# Swapping side chains on a minibinder for a Mucilaginibacter lipocalin-like protein

The target, a lipocalin-like domain-containing protein from Mucilaginibacter: MKNPLVYFLLFLLLLVYGCSGNKSNNPNPTALAPVGTFNGHFEVIHHRSVSIDSASANITLEMQAATGYKITGDTATVHEGSYGGFIVYQANNTIYFQDHDTYLAAGAAAKVHLNGLYSYSYDGTTLQIGYHSYLDTLVLKYNLKKVN

The starting binder, 64 residues forming three helices: SEEEYYKELFERLHEEALEEIRERKGLEGVAVEDLDPNDLLLIEVEMKKNPEMFEFLARRRAAQ

Folding the sequences together gives this model.
Amino acid sequence: MKNPLVYFLLFLLLLVYGCSGNKSNNPNPTALAPVGTFNGHFEVIHHRSVSIDSASANITLEMQAATGYKITGDTATVHEGSYGGFIVYQANNTIYFQDHDTYLAAGAAAKVHLNGLYSYSYDGTTLQIGYHSYLDTLVLKYNLKKVN
Amino acid sequence: SEEEYYKELFERLHEEALEEIRERKGLEGVAVEDLDPNDLLLIEVEMKKNPEMFEFLARRRAAQ
Repeated sequence: MKNPLVYFLLFLLLLVYGCSGNKSNNPNPTALAPVGTFNGHFEVIHHRSVSIDSASANITLEMQAATGYKITGDTATVHEGSYGGFIVYQANNTIYFQDHDTYLAAGAAAKVHLNGLYSYSYDGTTLQIGYHSYLDTLVLKYNLKKVN
Repeated sequence: SEEEYYKELFERLHEEALEEIRERKGLEGVAVEDLDPNDLLLIEVEMKKNPEMFEFLARRRAAQ
């Protein structure tokens, strides 16, 4: 009764996971998996049709493997106090953040959510998280330091 | 080539996701570059519902 093609496709996806690499010419060395509390600077750059808009805030990002992520700090005007689940893909140096709010309110007073697939680098101290939408219409940057 | 395949898949899925978000949010008259940042974030989430595209986007992000 089960469709063997579906299982084959799922198996192929698992093989992609298993191809994480210490390949000799990797231009982006595999980053550590970030866990802990990180504090620093968030910036949004939005290339609109007739303007380039930018804003920034200092925020705190908590990341716990068992309980998920949470944004705190300055969430008054620019960045939303997002929280939810996350998955680190160390082989690809990416993190997928799943905000608990699936609608993501928009408009002039809306605050930016941490949601979706982001690139990251992390060396145990400095955590950088980046997002570039298609054609760089939206660029998000997090430059954070682990707080201990 | 494989790169051309994924580029064409990306562009098709992006257009479909854009139309889905415009319809869901009532934004049919809004240029894509003028969509709110949160709506732009949702477009990529819609594209990642395709498993083949999710893997491609994860690799592309790593190359940035």

The site spans target strands and loops. The binder's second helix lies against target H46, L138, Y131, Y96 and L117, and the loop before it reaches target R48 and S49. The third helix meets target Y89, N92 and L117, while the first touches the target's loops at L104 and Y134.

All structures and changes in binding here are computed predictions, and none has been checked by experiment. Each candidate is compared with the parent sequence, meaning the best design so far, and every swap is in the binder.

## 1. D36→M and K48→Y

True or false: D36→M with K48→Y would cost the binder some binding. False; binding is predicted to hold. Loop residue 36 trades contact with target A106 and a hydrogen bond to the G107 backbone for contact with A110. In helix 2, tyrosine lies against target Y96 and L117 as lysine did, and adds G116. Binder K25 and N38 each give up a hydrogen bond, so gains and losses may cancel. Neither swap is kept.

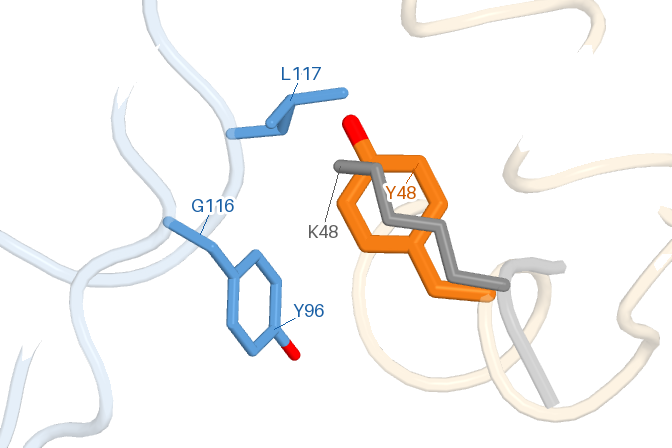
K48→Y beside target Y96, G116 and L117, with the old side chain gray, the new one orange and target residues blue. Throughout, dashed lines are the polar contacts of just the one model drawn; the description keeps to bonds found in a majority of the models.

## 2. D34→F and A58→Y

Do D34→F and A58→Y do anything to binding at all? Yes, they greatly weaken predicted binding and are dropped. Loop residue D34 forms a salt bridge with target R48 and hydrogen bonds with S49, which a phenylalanine side chain cannot supply. In helix 3, A58 only grazes target N92, T94 and L117. The candidate cannot be placed reliably, and either swap could be responsible.

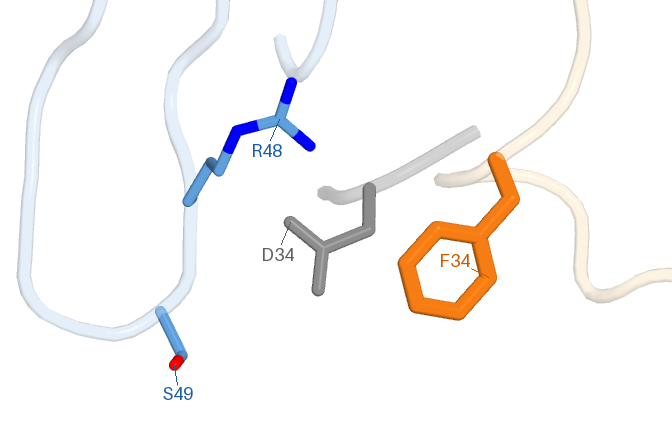
D34→F beside target R48 and S49.

## 3. L41→R and L42→I

Can the candidate with L41→R and L42→I out-bind the parent sequence? No, it is predicted to fall far short, with no dependable bound structure. The parent sequence keeps both helix 2 leucines, L41 against target Y131 and L138, and L42 against target L104. Putting a charge into the hydrophobic contact at 41 seems the likelier problem.

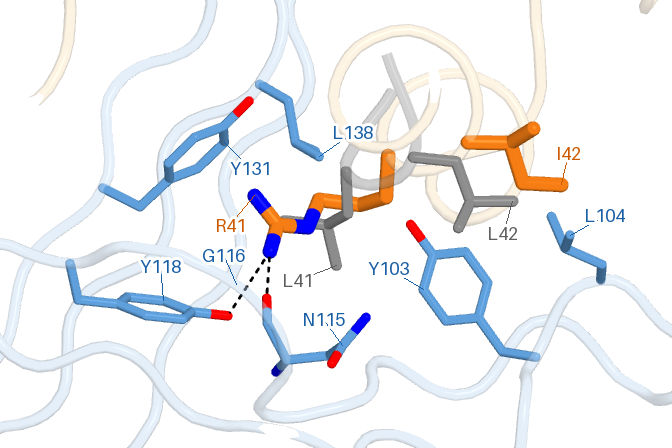
L41→R and L42→I among target L104, Y118, Y131 and L138.

## 4. D39→L and A58→M

True or false: D39→L with A58→M would cost some binding. False; the binder gains predicted binding. In helix 2, leucine rests on target A106, which aspartate hardly reached. Methionine extends to target Y89, N92 and L117, plausibly filling space that alanine left empty. Binder L42 loses its contact with target L104. The credit cannot be divided between the swaps, and both enter the parent sequence.

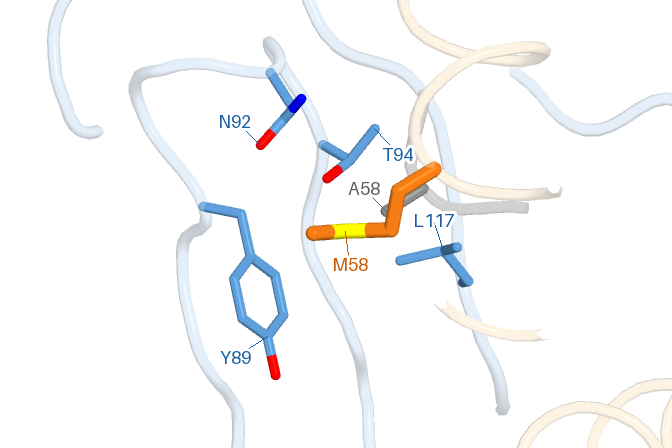
A58→M beside target Y89, N92, T94 and L117.

## 5. L40→Y and M58→S

Do L40→Y and M58→S affect binding at all? Yes, modelled binding is much weaker, and both are discarded. Serine is too short to replace methionine against target Y89, N92 and L117, while tyrosine may crowd the spot where helix 2 meets target H46 and L138. Without a trustworthy pose, both explanations remain inferences.

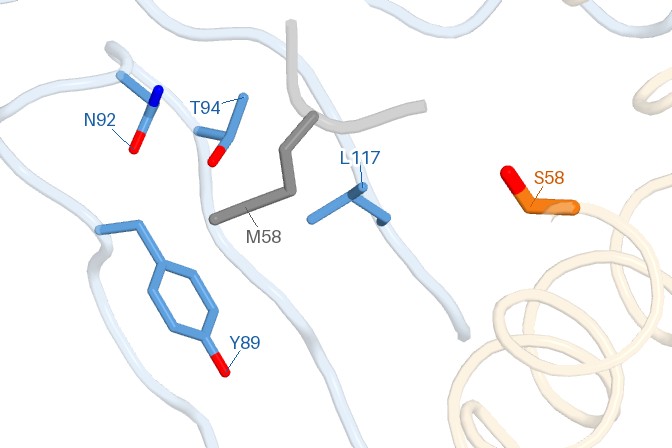
M58→S laid onto the parent sequence's pose, near target Y89, N92, T94 and L117.

## 6. F10→Y and L41→S

Can F10→Y with L41→S beat the parent sequence? No, predicted binding is far weaker, so neither stays. In helix 1, tyrosine keeps phenylalanine's contact with target Y134. Serine only brushes target Y131, where leucine nestled against Y131, L138 and L140. The binder shifts, and its E44 loses a hydrogen bond to target Y131. This suggests that position 41 needs hydrophobic bulk.

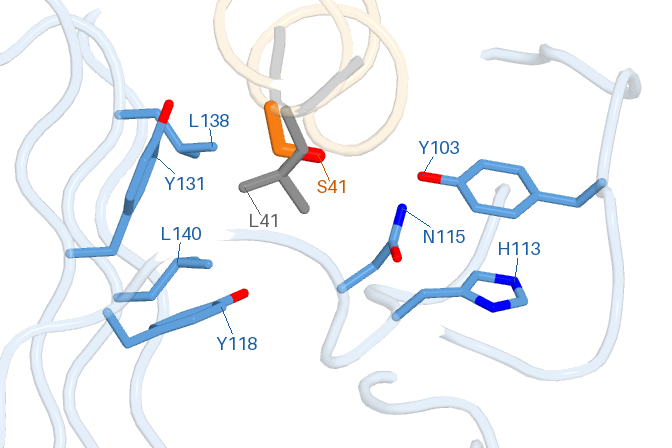
L41→S near target Y131, L138 and L140.

## 7. E44→A and F54→Y

True or false: E44→A with F54→Y would sacrifice binding. True, a large loss is predicted, and the pair is rejected. Alanine cannot make the hydrogen bonds that link E44, in helix 2, to target Y131 and the Y134 backbone. Tyrosine adds a hydroxyl to the helix 3 ring lying on target Y89. The missing bonds are a plausible cause, but no reliable complex emerges to support this.

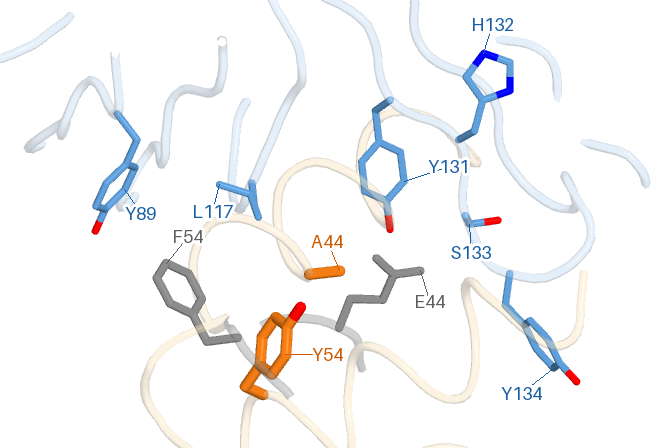
F54→Y and E44→A laid onto the parent sequence's pose, near target Y89, Y131 and Y134.

## 8. L40→I and K48→M

Do L40→I and K48→M make any difference to binding? Yes, they strengthen it in the prediction, and both join the parent sequence. Their partners are unchanged: target H46 and L138 for residue 40, and target Y96 and L117 for residue 48. Binder M58 and R61 now reach target T94, and R61 also meets target S119, though binder L41 leaves target L138. Uncharged methionine may suit its hydrophobic neighbors, but tyrosine brought no gain in candidate 1, so side-chain shape at either position may matter.

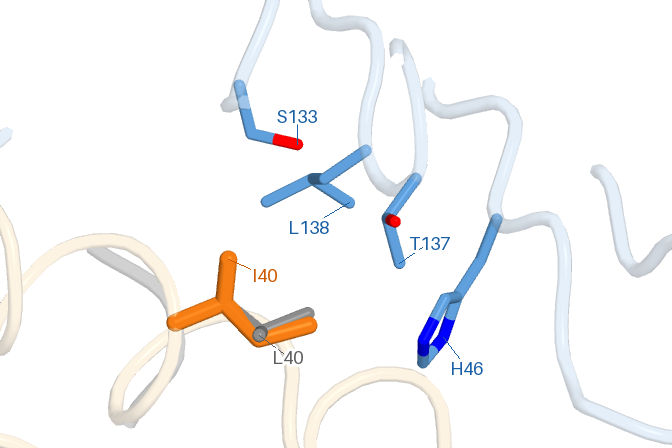
L40→I beside target H46, S133, T137 and L138.

## 9. E23→R and L41→I

Can the candidate with E23→R and L41→I out-bind the parent sequence? No, it ties in the prediction and is set aside. Position 23, in helix 1, has no lasting target contact in either form. Isoleucine at 41 keeps target Y131 and exchanges L140 for L138, so a similarly sized hydrophobic residue appears able to do leucine's job.

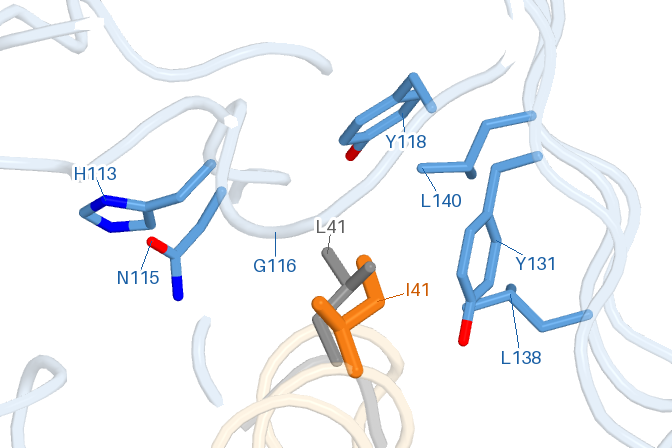
L41→I among target Y131, L138 and L140.

## 10. E33→A and V45→I

True or false: E33→A with V45→I would cost some binding. False; computed binding is retained. Loop residue 33 bonds to target H46 through its own backbone, so alanine preserves that link and still touches target R48, though not S49. In helix 2, isoleucine settles on target N115 and G116, which valine only skimmed. With no net gain, the parent sequence stands.

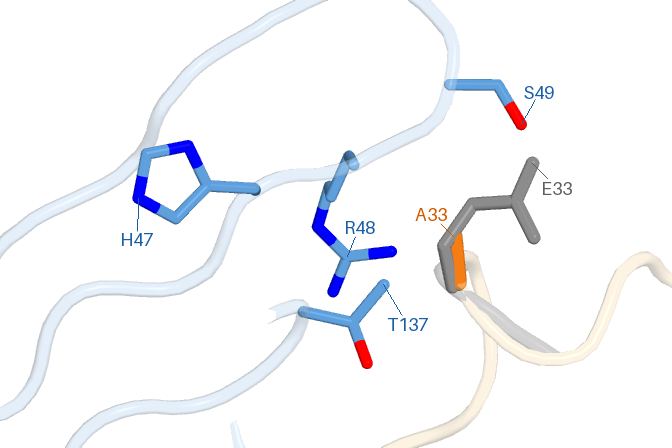
E33→A beside target H47, R48, S49 and T137.

## 11. E19→R and R24→E

Do E19→R and R24→E do anything to binding? Not really, they are predicted to be neutral and are not kept. Both charge reversals sit in helix 1, largely clear of the target: residue 19 has no stable contact before or after, and residue 24 loses only a faint touch on target L104. Binder D34 gains a salt bridge to target R48 without evident benefit.

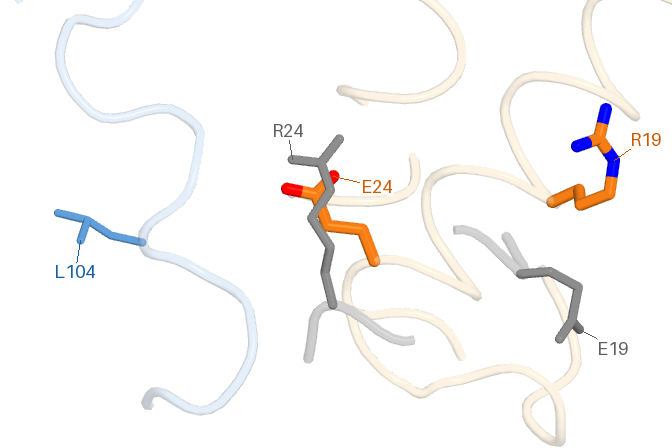
R24→E and E19→R, with target L104.

## 12. D34→L and A63→Y

Can D34→L with A63→Y outdo the parent sequence? No, modelled binding falls far short, and both are dropped. Leucine loses aspartate's hydrogen bonds to target R48 and S49 and merely grazes G107. Neighboring binder E33 also lets go of target H46 and R48. Residue 63, at the end of helix 3, makes no persistent contact either way, so the disrupted loop is the likelier cause.

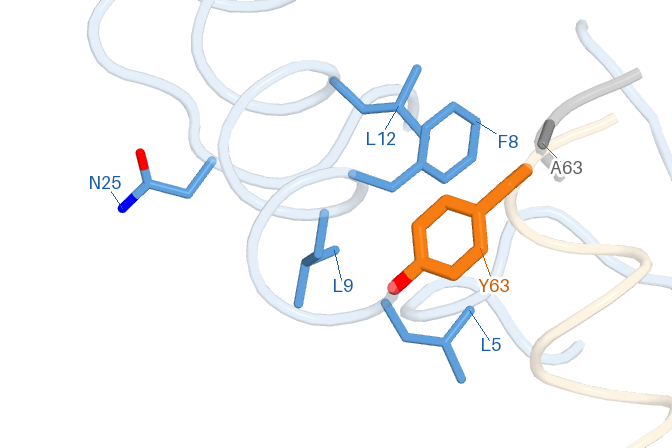
A63→Y, with target L5, F8, L9, L12 and N25.

## 13. N38→D and M58→F

True or false: N38→D with M58→F would reduce binding. True, predicted binding drops, and the parent sequence stays. Early in helix 2, N38 bonds to the backbone of target K111 and H113. Aspartate still bonds to target H113 but loses the K111 bond, perhaps because it lacks asparagine's hydrogen-donating amide. Phenylalanine keeps methionine's contacts except target T94. Either change could contribute.

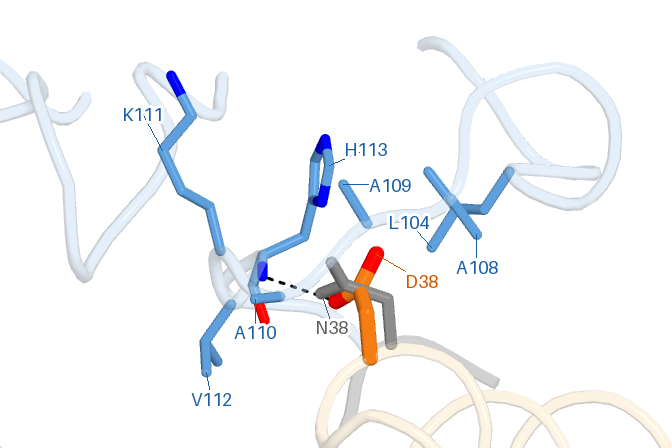
N38→D beside target K111, V112 and H113.

## 14. I40→Q and A62→L

Do I40→Q and A62→L change binding at all? Not really, the computed effect is neutral, and neither is adopted. Glutamine stays against target L138 and forms hydrogen bonds to H46 and T137, which may compensate for isoleucine's packing on H46. In helix 3, leucine keeps alanine's contact with target N92 and adds N26 and N28, while binder R61 loses target T94 and S119.

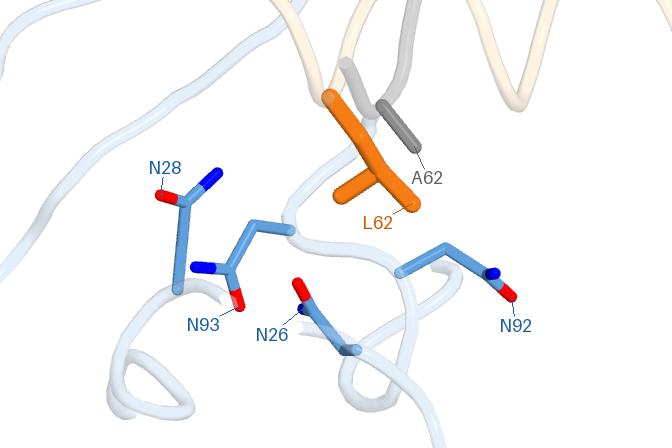
A62→L near target N26, N28, N92 and N93.

## 15. R60→D and A62→M

Can the candidate with R60→D and A62→M out-bind the parent sequence? No, a tie is predicted, so neither carries forward. In helix 3, aspartate gives up arginine's marginal contact with target S133 and Y134. Methionine keeps target N92, adds N26 and P27, and bonds through its backbone to N28. Extra contact at this edge again seems to count for little.

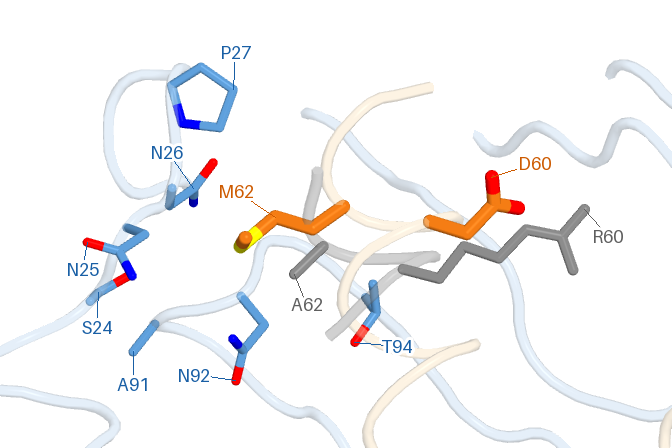
A62→M and R60→D, with target N26, P27 and N92.

## 16. F54→L and R60→D

True or false: F54→L with R60→D would cost some binding. False; binding is expected to hold, and the parent sequence is unchanged. Leucine only brushes target Y89, where phenylalanine lay against it, and aspartate at 60 again stays clear of the target. The ring at 54 appears dispensable, which casts more suspicion on E44→A in candidate 7, although tyrosine could cause trouble of its own.

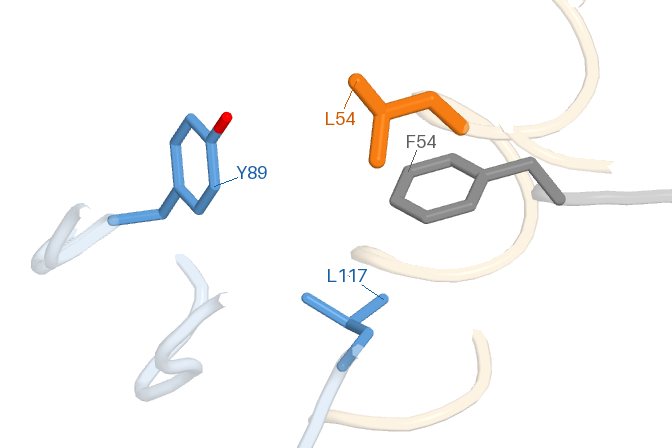
F54→L beside target Y89 and L117.

## 17. E33→D and L39→M

Do E33→D and L39→M have any effect on binding? Not really, the pair is modelled as neutral and left behind. Aspartate keeps its backbone bond to target H46 and trades contact with S49 for a hydrogen bond to T137. Methionine rests on target L104 and A106, whereas the parent sequence's L39 only skims target Y103. Losses elsewhere, including binder P37's contact with target H46, may offset these gains.

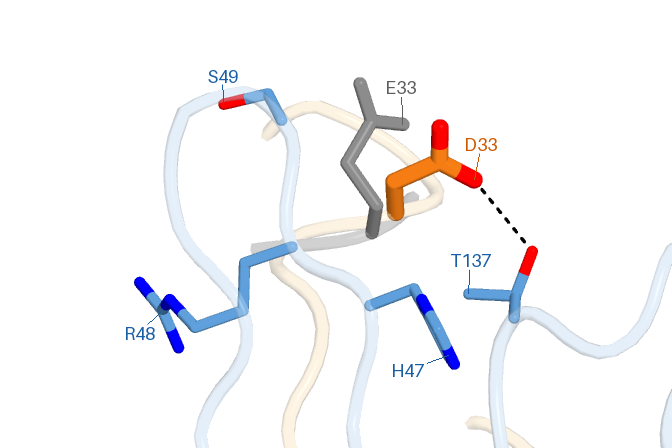
E33→D beside target H47, R48, S49 and T137.

## 18. L41→E and L57→I

Can L41→E with L57→I beat the parent sequence? No, predicted binding is much poorer, and both are rejected. Residue 57, in helix 3, scarcely meets target L117 in either form. Glutamate at 41 keeps target Y131, loses L140 and bonds to Y118, while binder N38 loses its bonds to the backbone of target K111 and H113. The new hydrogen bond probably cannot repay the cost of a charge in this hydrophobic spot.

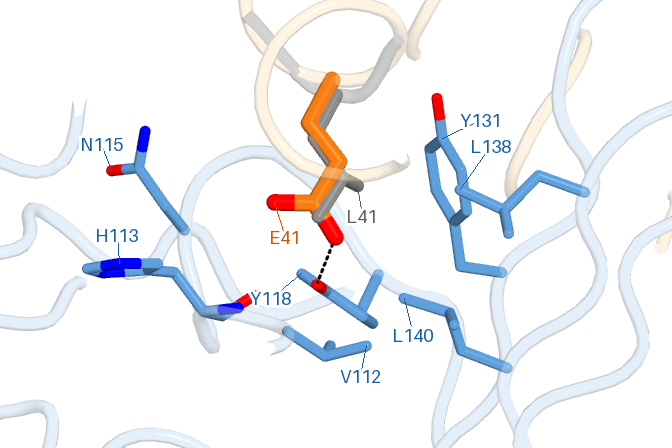
L41→E among target H113, Y118, Y131 and L140.

## 19. R60→K and A63→E

True or false: R60→K with A63→E would weaken binding. False; predicted binding is about the same, and the parent sequence remains. Lysine loses arginine's slight touch on target S133 and Y134, and position 63 has no consistent partner before or after. Both seem peripheral to the interface.

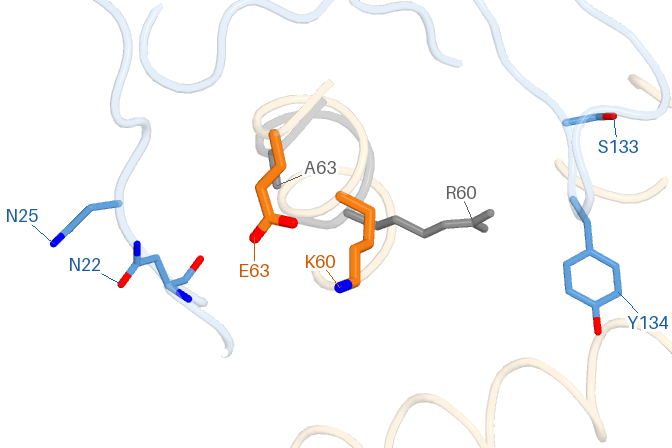
R60→K and A63→E, with target N22, N25, S133 and Y134.

## What this target wants from a binder

The best design carries D39→L, L40→I, K48→M and A58→M, and is predicted to bind far better than the start, with a confidently modelled interface.

Its sequence: SEEEYYKELFERLHEEALEEIRERKGLEGVAVEDLDPNLILLIEVEMMKNPEMFEFLMRRRAAQ

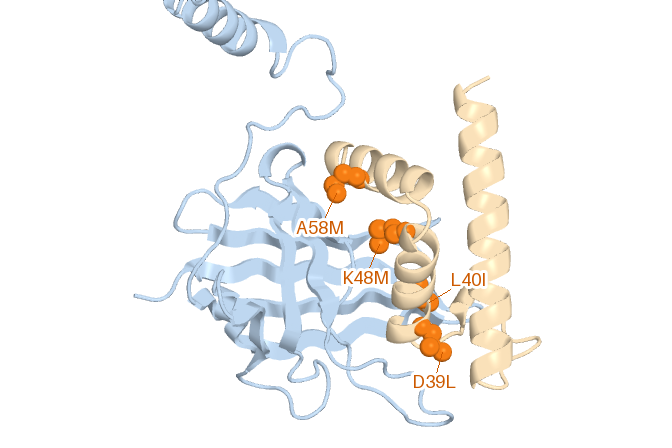
The final complex, with the target pale blue, the binder pale orange and side chains that differ from the start as orange spheres.

The predictions favor a hydrophobic face on helix 2. Binder position 41 suits leucine or isoleucine against target Y131, and every candidate with arginine, serine or glutamate there fares far worse. Also favored are isoleucine at 40 against target H46 and L138, methionine at 48 against target Y96 and L117, leucine at 39 and, on helix 3, methionine at 58 against target Y89, N92, T94 and L117. These arrive in pairs, so their individual contributions are unknown, and glutamine at 40 is tolerated too.

Around that face, the predictions favor keeping the polar links: binder D34 to target R48 and S49, binder N38 to the backbone of target K111 and H113, and binder E44 beside target Y131. Binder P37 and R61 also sit in the interface but are never varied.

They argue against hydrophobic replacements at binder position 34 and, less certainly, against tyrosine at 40 and serine or aromatic residues at 58. Charge changes at binder positions 19, 23, 24 and 60, or larger side chains at 62, offer no predicted gain.